# Nanobody mutations against a bacterial DUF5615 domain-containing protein

The target, a bacterial DUF5615 domain-containing protein: MKFLLDMGVGQSTAAFLRDRGHDAVHLRERGLQRLPDEEIIEEAQKEGRIILTHDLDFGRLIALSRKRLPSVITLRLDNMQATNVNHYVIEVLAQFSSALEAGALVSVNERAIRVRHLPIE

The starting nanobody, numbered sequentially rather than by an antibody scheme: QVQLQESGGGLVQPGGSLRLSCAASGTDVGKYPMGWYRQAPGKERELVASIFGPGFRNYAESVEGRFTISRDNVKNTLYLQMNSLKPEDTAMYYCRDLYHESWGQGTQVTVSS

The two are predicted to dock like this:
């Protein structure tokens, strides 16, 4: 699967996803750390990438736009250290890879995963 | 090396119950995300349930309310309690260490009227 990680997620999570066979890139690795959220969404859509973020704004912007893509995984974890983040990302991909490919907003915290299929009405 | 050995499968009537066990070595069921998968004939393996940390439990919609994943950190063993079994639950059930991407050999569950 293809991912775009924003500044709220560690670069080591991008490396972790690559080691597991995914095409993951971090905004910092591309020198895009200063892009506004709307332009980050356009980059992800253009490349067919799932956005992985701690920021609630991506999900909100995509919901308001009524777009089917890109999918967003929003991490709402108290512990954002990469080792902890990586375990929850594994859980999301284990259950919702098909939904993410089809278009979904996924949020995850230490208790549960919630999924909303795109587009949002 | 991660080794996972499932047990507790068998033949059961609809409405019955089974408890699957997965004895683990080379990993820690309390430290890494763990799960149960199943594969029915002619279908792909699907996630049934997963567990991580003190509060995270996740279930496929088809089994929610009927199946319960749990673990015993002292015995390093993962469990799946399966209640109200249906014929569509018939499958080979696999234990998985989601972090190390390791599989057990599987245990057959057959639910027949």
């Amino acid at each position: 699967m293809k991912f775009l990680l924003d500044m709220g997620v560690g670069q080591s999570t991008a490396a972790f996803l690559r080691d597991r066979g995914h095409d993951a890139v971090h905004l910092r690795e591309r020198g895009l750390q200063r892009l506004p959220d709307e332009e980050i969404i356009e980059e992800a859509q253009k490349e067919g990438r799932i956005i992985l973020t701690h920021d609630l704004d991506f999900g909100r912007l995509i919901a308001l736009s009524r777009k089917r893509l890109p999918s967003v995984i929003t991490l709402r974890l108290d512990n954002m250290q990469a080792t902890n983040v990586n375990h929850y990302v594994i859980e999301v991909l284990a259950q919702f890879s098909s939904a993410l490919e089809a278009g979904a907003l996924v949020s995850v915290n230490e208790r549960a995963i919630r999924v909303r299929h795109l587009p949002i009405e | 090396q991660v080794q996972l050995q499932e047990s507790g499968g068998g033949l059961v009537q609809p409405g019955g119950s089974l408890r699957l066990s997965c004895a683990a070595s080379g990993t820690d069921v309390g430290k890494y995300p763990m799960g149960w998968y199943r594969q029915a004939p002619g279908k792909e393996r699907e996630l049934v349930a997963s567990i991580f940390g003190p509060g995270f439990r996740n279930y496929a919609e088809s089994v929610e309310g009927r199946f319960t994943i749990s673990r015993d950190n002292v015995k390093n063993t993962l469990y799946l309690q399966m209640n109200s079994l249906k014929p569509e639950d018939t499958a080979m059930y696999y234990c998985r260490d989601l972090y190390h991407e390791s599989w057990g050999q599987g245990t057959q569950v057959t639910v027949s009227s």

Every structure and every verdict on binding here comes from computation, not from experiment.

## The CDR1 and CDR2 loops

Q: The nanobody's Lys31, in CDR1, only grazes the target's His87. What does Lys31His do?

A: Predicted binding is much weaker, and the starting sequence remains the working design. The mutant has no reliable placement on the target. A ring may fit here less well than flexible lysine, but so faint a contact does not explain so large a loss.

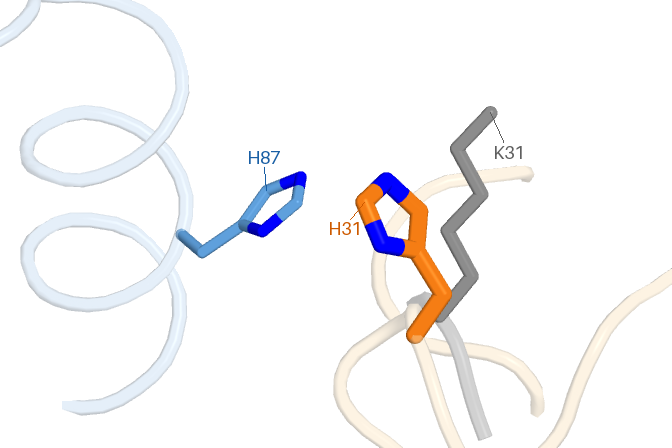
Lys31His beside target His87, with the old side chain in gray, the new one in orange and the target in blue. Only one of the repeated predictions is pictured each time, with dashes for its possible hydrogen bonds; only those that persist from model to model count as bonds in the text.

Q: Pro54, in the nanobody's CDR2, makes no lasting contact with the target. How does Pro54Glu fare?

A: This design is set aside, with far weaker predicted binding and no dependable model of the complex. Proline restricts the backbone, so it may help shape the loop for the neighbors that do reach the target.

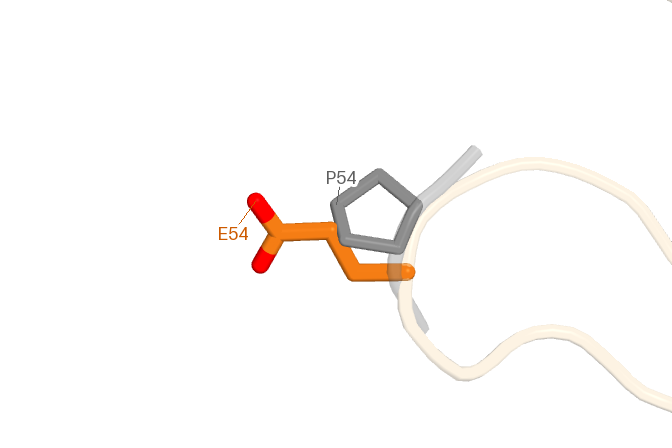
Pro54Glu, with no target residue near enough to be drawn.

Q: In the same loop, the nanobody's Phe52 rests against His87 and Tyr88 on a target helix. What follows from Phe52Pro?

A: Predicted binding weakens sharply, and the nanobody's position becomes uncertain. The likely cost is the loss of an aromatic ring that lay against the target's rings, though proline may also distort the backbone.

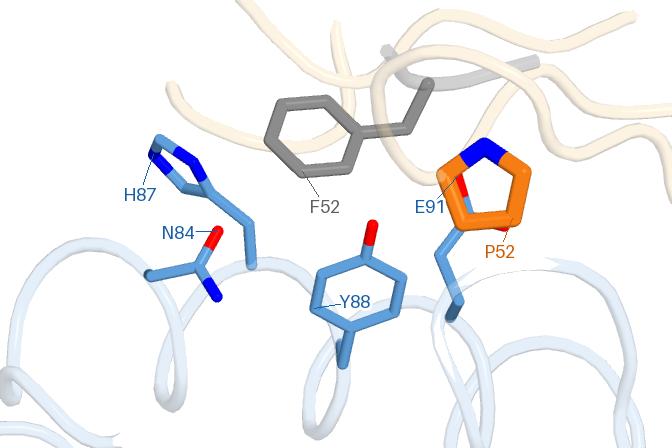
Phe52Pro, overlaid on the earlier design's pose, with target Asn84, His87, Tyr88 and Glu91.

Q: Back in CDR1, what if Lys31Tyr replaces the lysine that brushes target His87?

A: The result is much weaker predicted binding, without a trustworthy pose. Tyrosine and histidine both trade a flexible, positively charged chain for a largely neutral ring. Either property could matter, but the contacts leave the cause open.

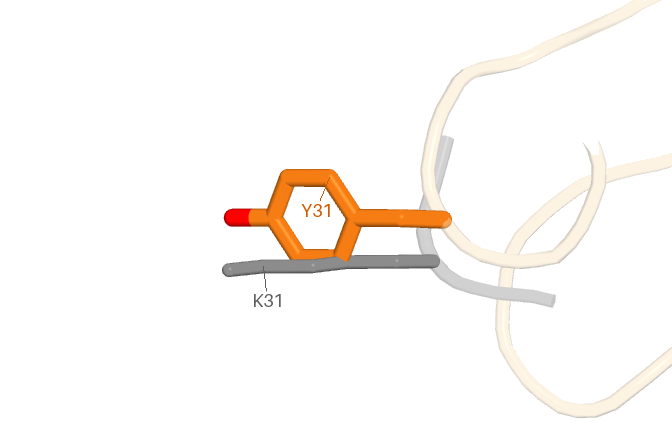
Lys31Tyr, with no target residue within drawing range.

Q: Ser50, in the nanobody's CDR2, forms a hydrogen bond with Glu91 on the target helix. What is the effect of Ser50Glu?

A: Predicted binding is far weaker, so serine stays. No convincing complex emerges. Glutamate is probably too long for a spot that suits a small hydroxyl group, and it would also bring a negative charge up to the target's acidic Glu91.

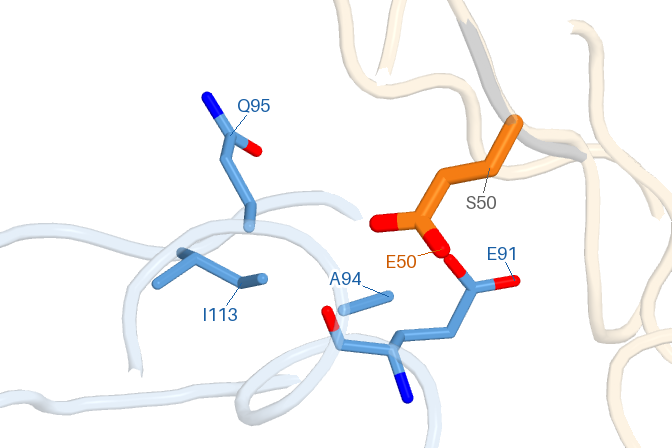
Ser50Glu, superimposed on the earlier design's pose, with target Glu91, Ala94, Gln95 and Ile113.

Q: The nanobody's Gly55, also in CDR2, lightly touches Glu110 and Arg111 in a target loop. What happens with Gly55Asp?

A: Predicted binding is stronger, and Gly55Asp enters the working design. The aspartate still only skims the same residues, so the contacts offer no clear explanation. Attraction to the target's positive Arg111 is plausible, although no salt bridge appears and the negative Glu110 is also close.

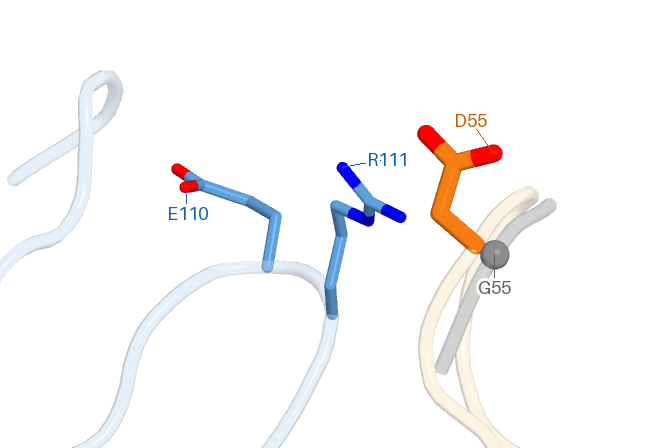
Gly55Asp next to target Glu110 and Arg111.

## CDR3 and CDR2 along the target's helices

Q: In CDR3, the nanobody's Leu98 lies against target Ile90 and makes a backbone hydrogen bond to target Arg20. How does Leu98Asn compare with the working design?

A: Its predicted binding is much weaker, and it cannot be placed with confidence. Asparagine could in principle keep a backbone bond, which suggests that the problem is a polar amide facing the target's nonpolar Ile90.

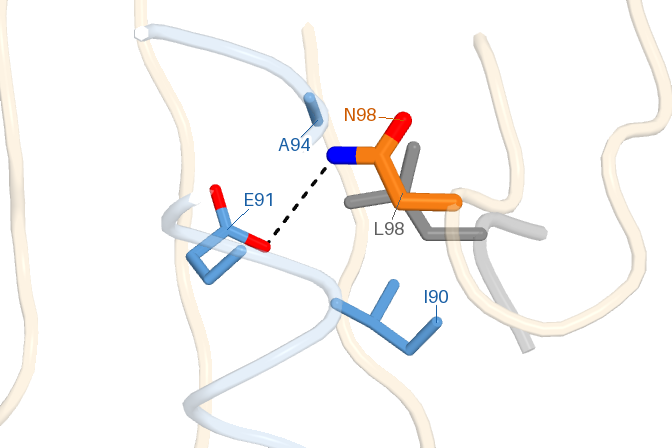
Leu98Asn with target Ile90, Glu91 and Ala94.

Q: Asn58, in the nanobody's CDR2, hydrogen-bonds to target Gln95. What comes of lengthening it by one carbon with Asn58Gln?

A: Predicted binding is weaker, and the working design keeps asparagine. Gln58 leans on target Ile113 but lacks the bond to Gln95, while the nanobody's Asp55 settles against target Arg111. The added packing apparently does not repay the lost hydrogen bond.

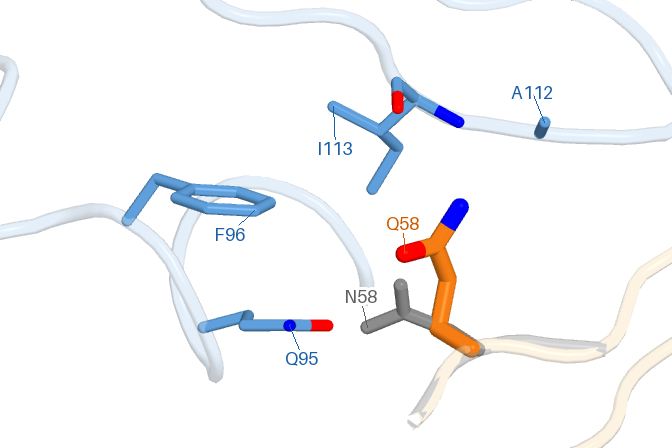
Asn58Gln with target Gln95, Phe96, Ala112 and Ile113.

Q: The nanobody's Tyr99, in CDR3, nestles against target Phe16, His87 and Ile90, with a backbone hydrogen bond to target Arg20. What does Tyr99His change?

A: It makes predicted binding far weaker and leaves the pose unresolved. Histidine is aromatic but smaller and more polar, so it probably covers this largely hydrophobic patch less well.

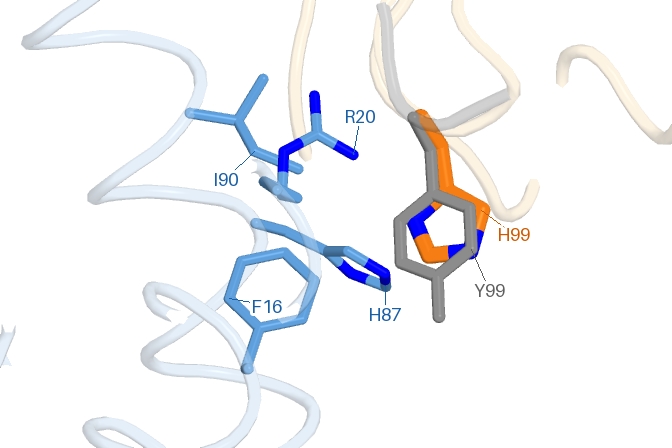
Tyr99His, laid over the earlier design's pose, with target Phe16, Arg20, His87 and Ile90.

Q: Phe52Gly removes the CDR2 side chain that meets target His87 and Tyr88. How does the design respond?

A: Predicted binding becomes much weaker, with no reliable arrangement of the two proteins. Glycine loosens a backbone whereas proline stiffens it, yet both do poorly here. That points to the missing phenyl ring as the shared cause, and Phe52 stays.

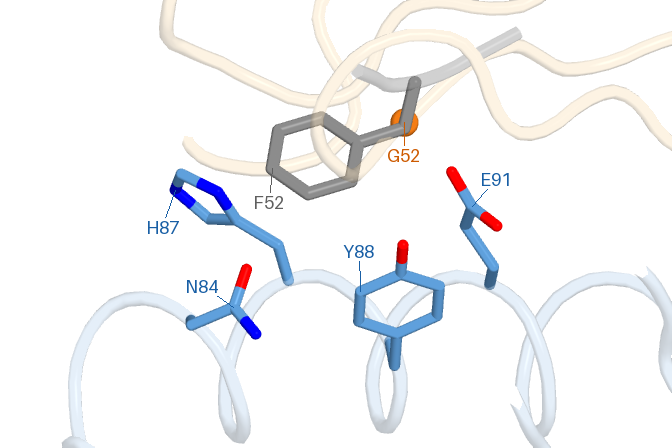
Phe52Gly with target Asn84, His87, Tyr88 and Glu91.

## Around the target's His87, Ile90 and Glu91

Q: Pro33, in the nanobody's CDR1, sits against His87, Ile90 and Glu91 on the target helix. What does Pro33Leu bring?

A: It brings stronger predicted binding and joins Gly55Asp in the working design. Leu33 touches the same target residues, and the nanobody's Asn58 gains a hydrogen bond to target Glu91. The larger nonpolar side chain may fill the space against the helix more fully, and the new bond suggests a small shift in how the nanobody sits.

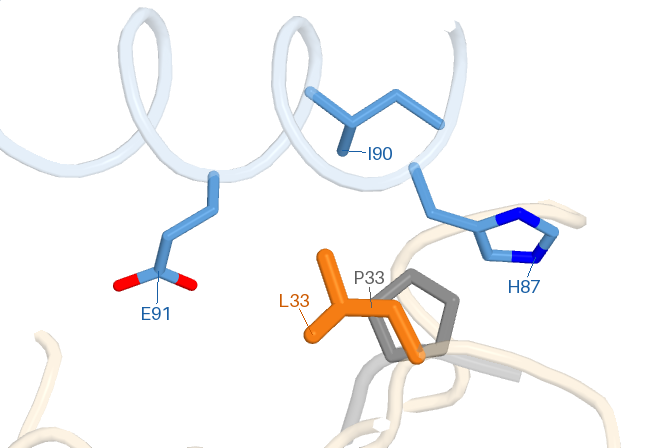
Pro33Leu with target His87, Ile90 and Glu91.

Q: Ser50Lys puts a positive charge in place of the CDR2 serine that hydrogen-bonds to target Glu91. What is the result?

A: Predicted binding is far weaker than for the working design, and no credible pose is found. Lysine might be expected to pair with Glu91, but long side chains of either charge do badly here. Limited room, or the cost of burying a charge, would account for both.

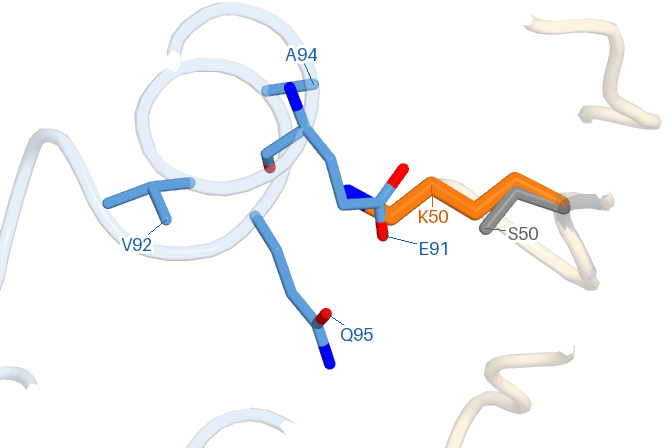
Ser50Lys, overlaid on the earlier design's pose, with target Glu91, Val92, Ala94 and Gln95.

Q: What about Tyr99Pro, at the CDR3 residue that contacts target Phe16, His87 and Ile90 and has a backbone bond to target Arg20?

A: Much weaker predicted binding follows, and the modelled complex is too uncertain to read. Proline's small ring is unlikely to span the patch that tyrosine covers, and it may also bend CDR3 away from Arg20.

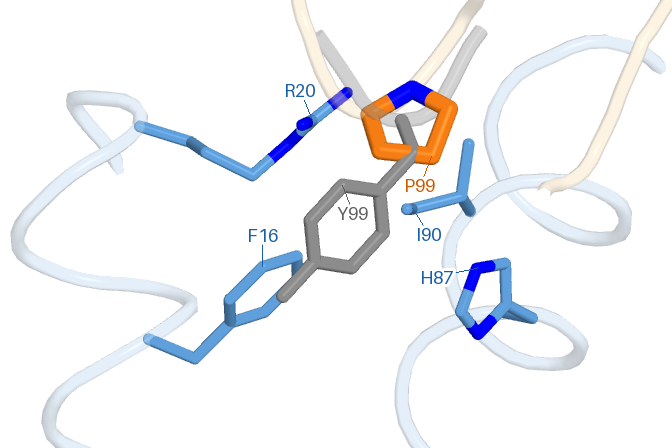
Tyr99Pro, superimposed on the earlier design's pose, with target Phe16, Arg20, His87 and Ile90.

## CDR2 between the target's helix and loop

Q: The nanobody's Gly53 has no consistent contact with the target. What happens when Gly53Thr gives it a side chain?

A: Predicted binding weakens greatly, so glycine is kept. Thr53 makes only glancing contact with target Tyr88, and the nanobody's Phe56 loses the backbone-to-backbone hydrogen bond it has with target Glu110 in the working design. A branched residue probably cannot adopt glycine's backbone shape, displacing the loop farther along.

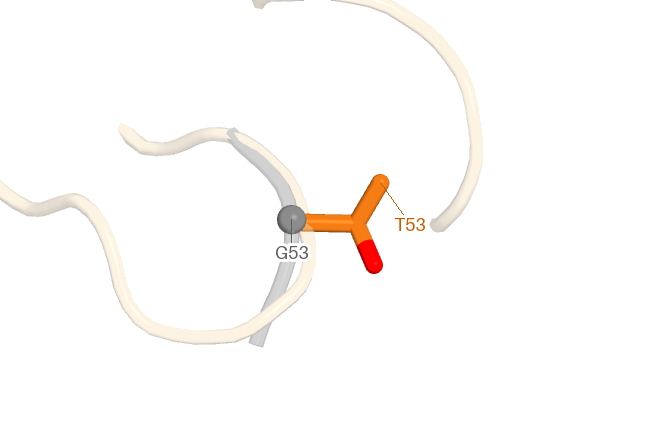
Gly53Thr, with no target residue close enough to show.

Q: The nanobody's Asn58 now hydrogen-bonds to target Glu91 and Gln95. How does Asn58Gln fare in the current working design?

A: Predicted binding is stronger, and the mutation is carried forward with Pro33Leu and Gly55Asp. Gln58 keeps the hydrogen bond to Gln95 and lies against target Glu91 and Ile113, although the bond to Glu91 goes and the nanobody's Phe56 loses contact with target Ala112.

This design differs from the earlier Asn58Gln design only by Pro33Leu. Leucine may seat the nanobody so that the longer amide can reach Ile113 without letting go of Gln95.

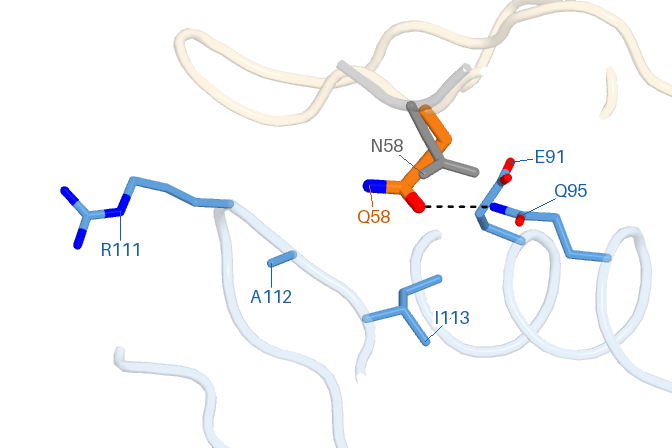
Asn58Gln with target Glu91, Gln95, Arg111, Ala112 and Ile113.

## CDR1 and CDR3 at the target's Ile90

Q: The nanobody's Leu33 presses against target His87, Ile90 and Glu91. What does Leu33Asp do?

A: With aspartate, predicted binding is far weaker and the nanobody has no well-defined position, so leucine stays. Proline and leucine both offer a nonpolar surface. Aspartate would likely bury a charge against Ile90 and repel Glu91.

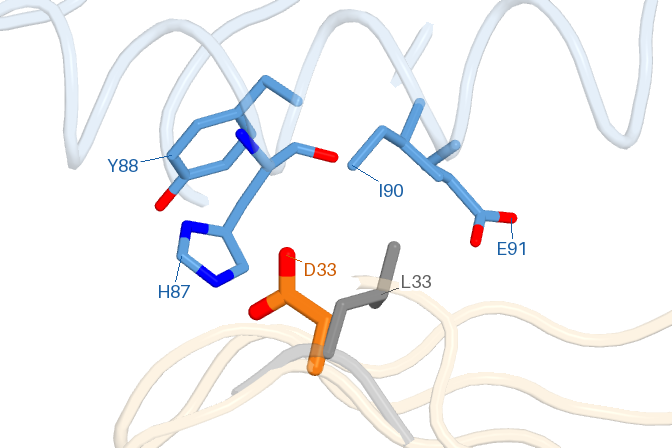
Leu33Asp, laid over the earlier design's pose, with target His87, Tyr88, Ile90 and Glu91.

Q: Tyr99Arg replaces the CDR3 tyrosine that meets target Phe16, Arg20, His87 and Ile90. How does this design compare?

A: Predicted binding is much weaker, with no dependable pose, and the working design is unchanged. Arginine is large, but it would bring a positive charge to a hydrophobic patch beside the target's Arg20. Together with histidine and proline, it suggests that the site needs a broad, uncharged aromatic ring.

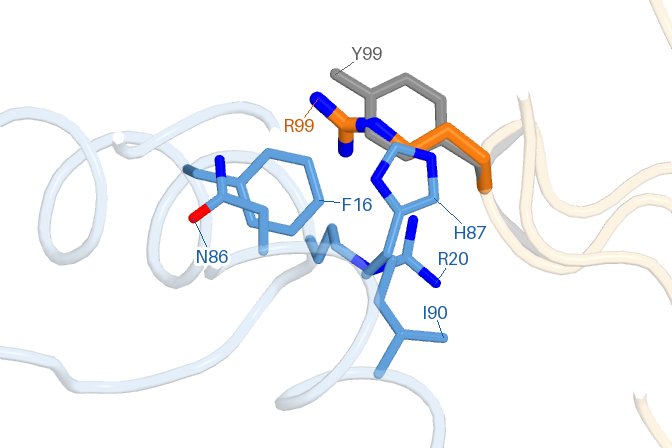
Tyr99Arg, overlaid on the earlier design's pose, with target Phe16, Arg20, Asn86, His87 and Ile90.

## The whole interface

The best design overall carries Pro33Leu, Gly55Asp and Asn58Gln: QVQLQESGGGLVQPGGSLRLSCAASGTDVGKYLMGWYRQAPGKERELVASIFGPDFRQYAESVEGRFTISRDNVKNTLYLQMNSLKPEDTAMYYCRDLYHESWGQGTQVTVSS

Its predicted binding is much stronger than that of the starting nanobody, and its interface is modelled with confidence.

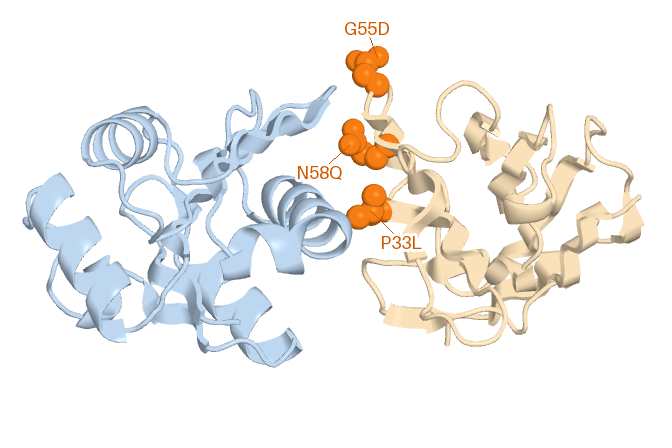
The final complex, with the target in pale blue, the nanobody in pale orange and the side chains from Pro33Leu, Gly55Asp and Asn58Gln as orange spheres.

The predictions favor a binder that covers the target's helical surface with nonpolar and aromatic side chains. The nanobody's Leu33 meets target His87, Ile90 and Glu91, and its Phe52 meets His87 and Tyr88. In CDR3, Leu98 and Tyr99 share target Ile90, with the tyrosine also reaching Phe16 and His87.

Polar contacts complete the interface. The predictions prefer a small hydroxyl at nanobody position 50 for target Glu91, aspartate at 55 against target Arg111, and an amide at 58 that holds target Gln95, with glutamine preferred only alongside Leu33. The nanobody's Phe56 bridges the target's helix and the region around Glu110, and its Glu101 forms a salt bridge with target Arg20, though no mutation tests either.

The predictions disfavor long charged residues at nanobody position 50, an acid at 33, a polar amide at 98 and loss of the large rings at 52 and 99. They also favor keeping the nanobody's Lys31, Gly53 and Pro54, which hardly touch the target but may support the loops that do.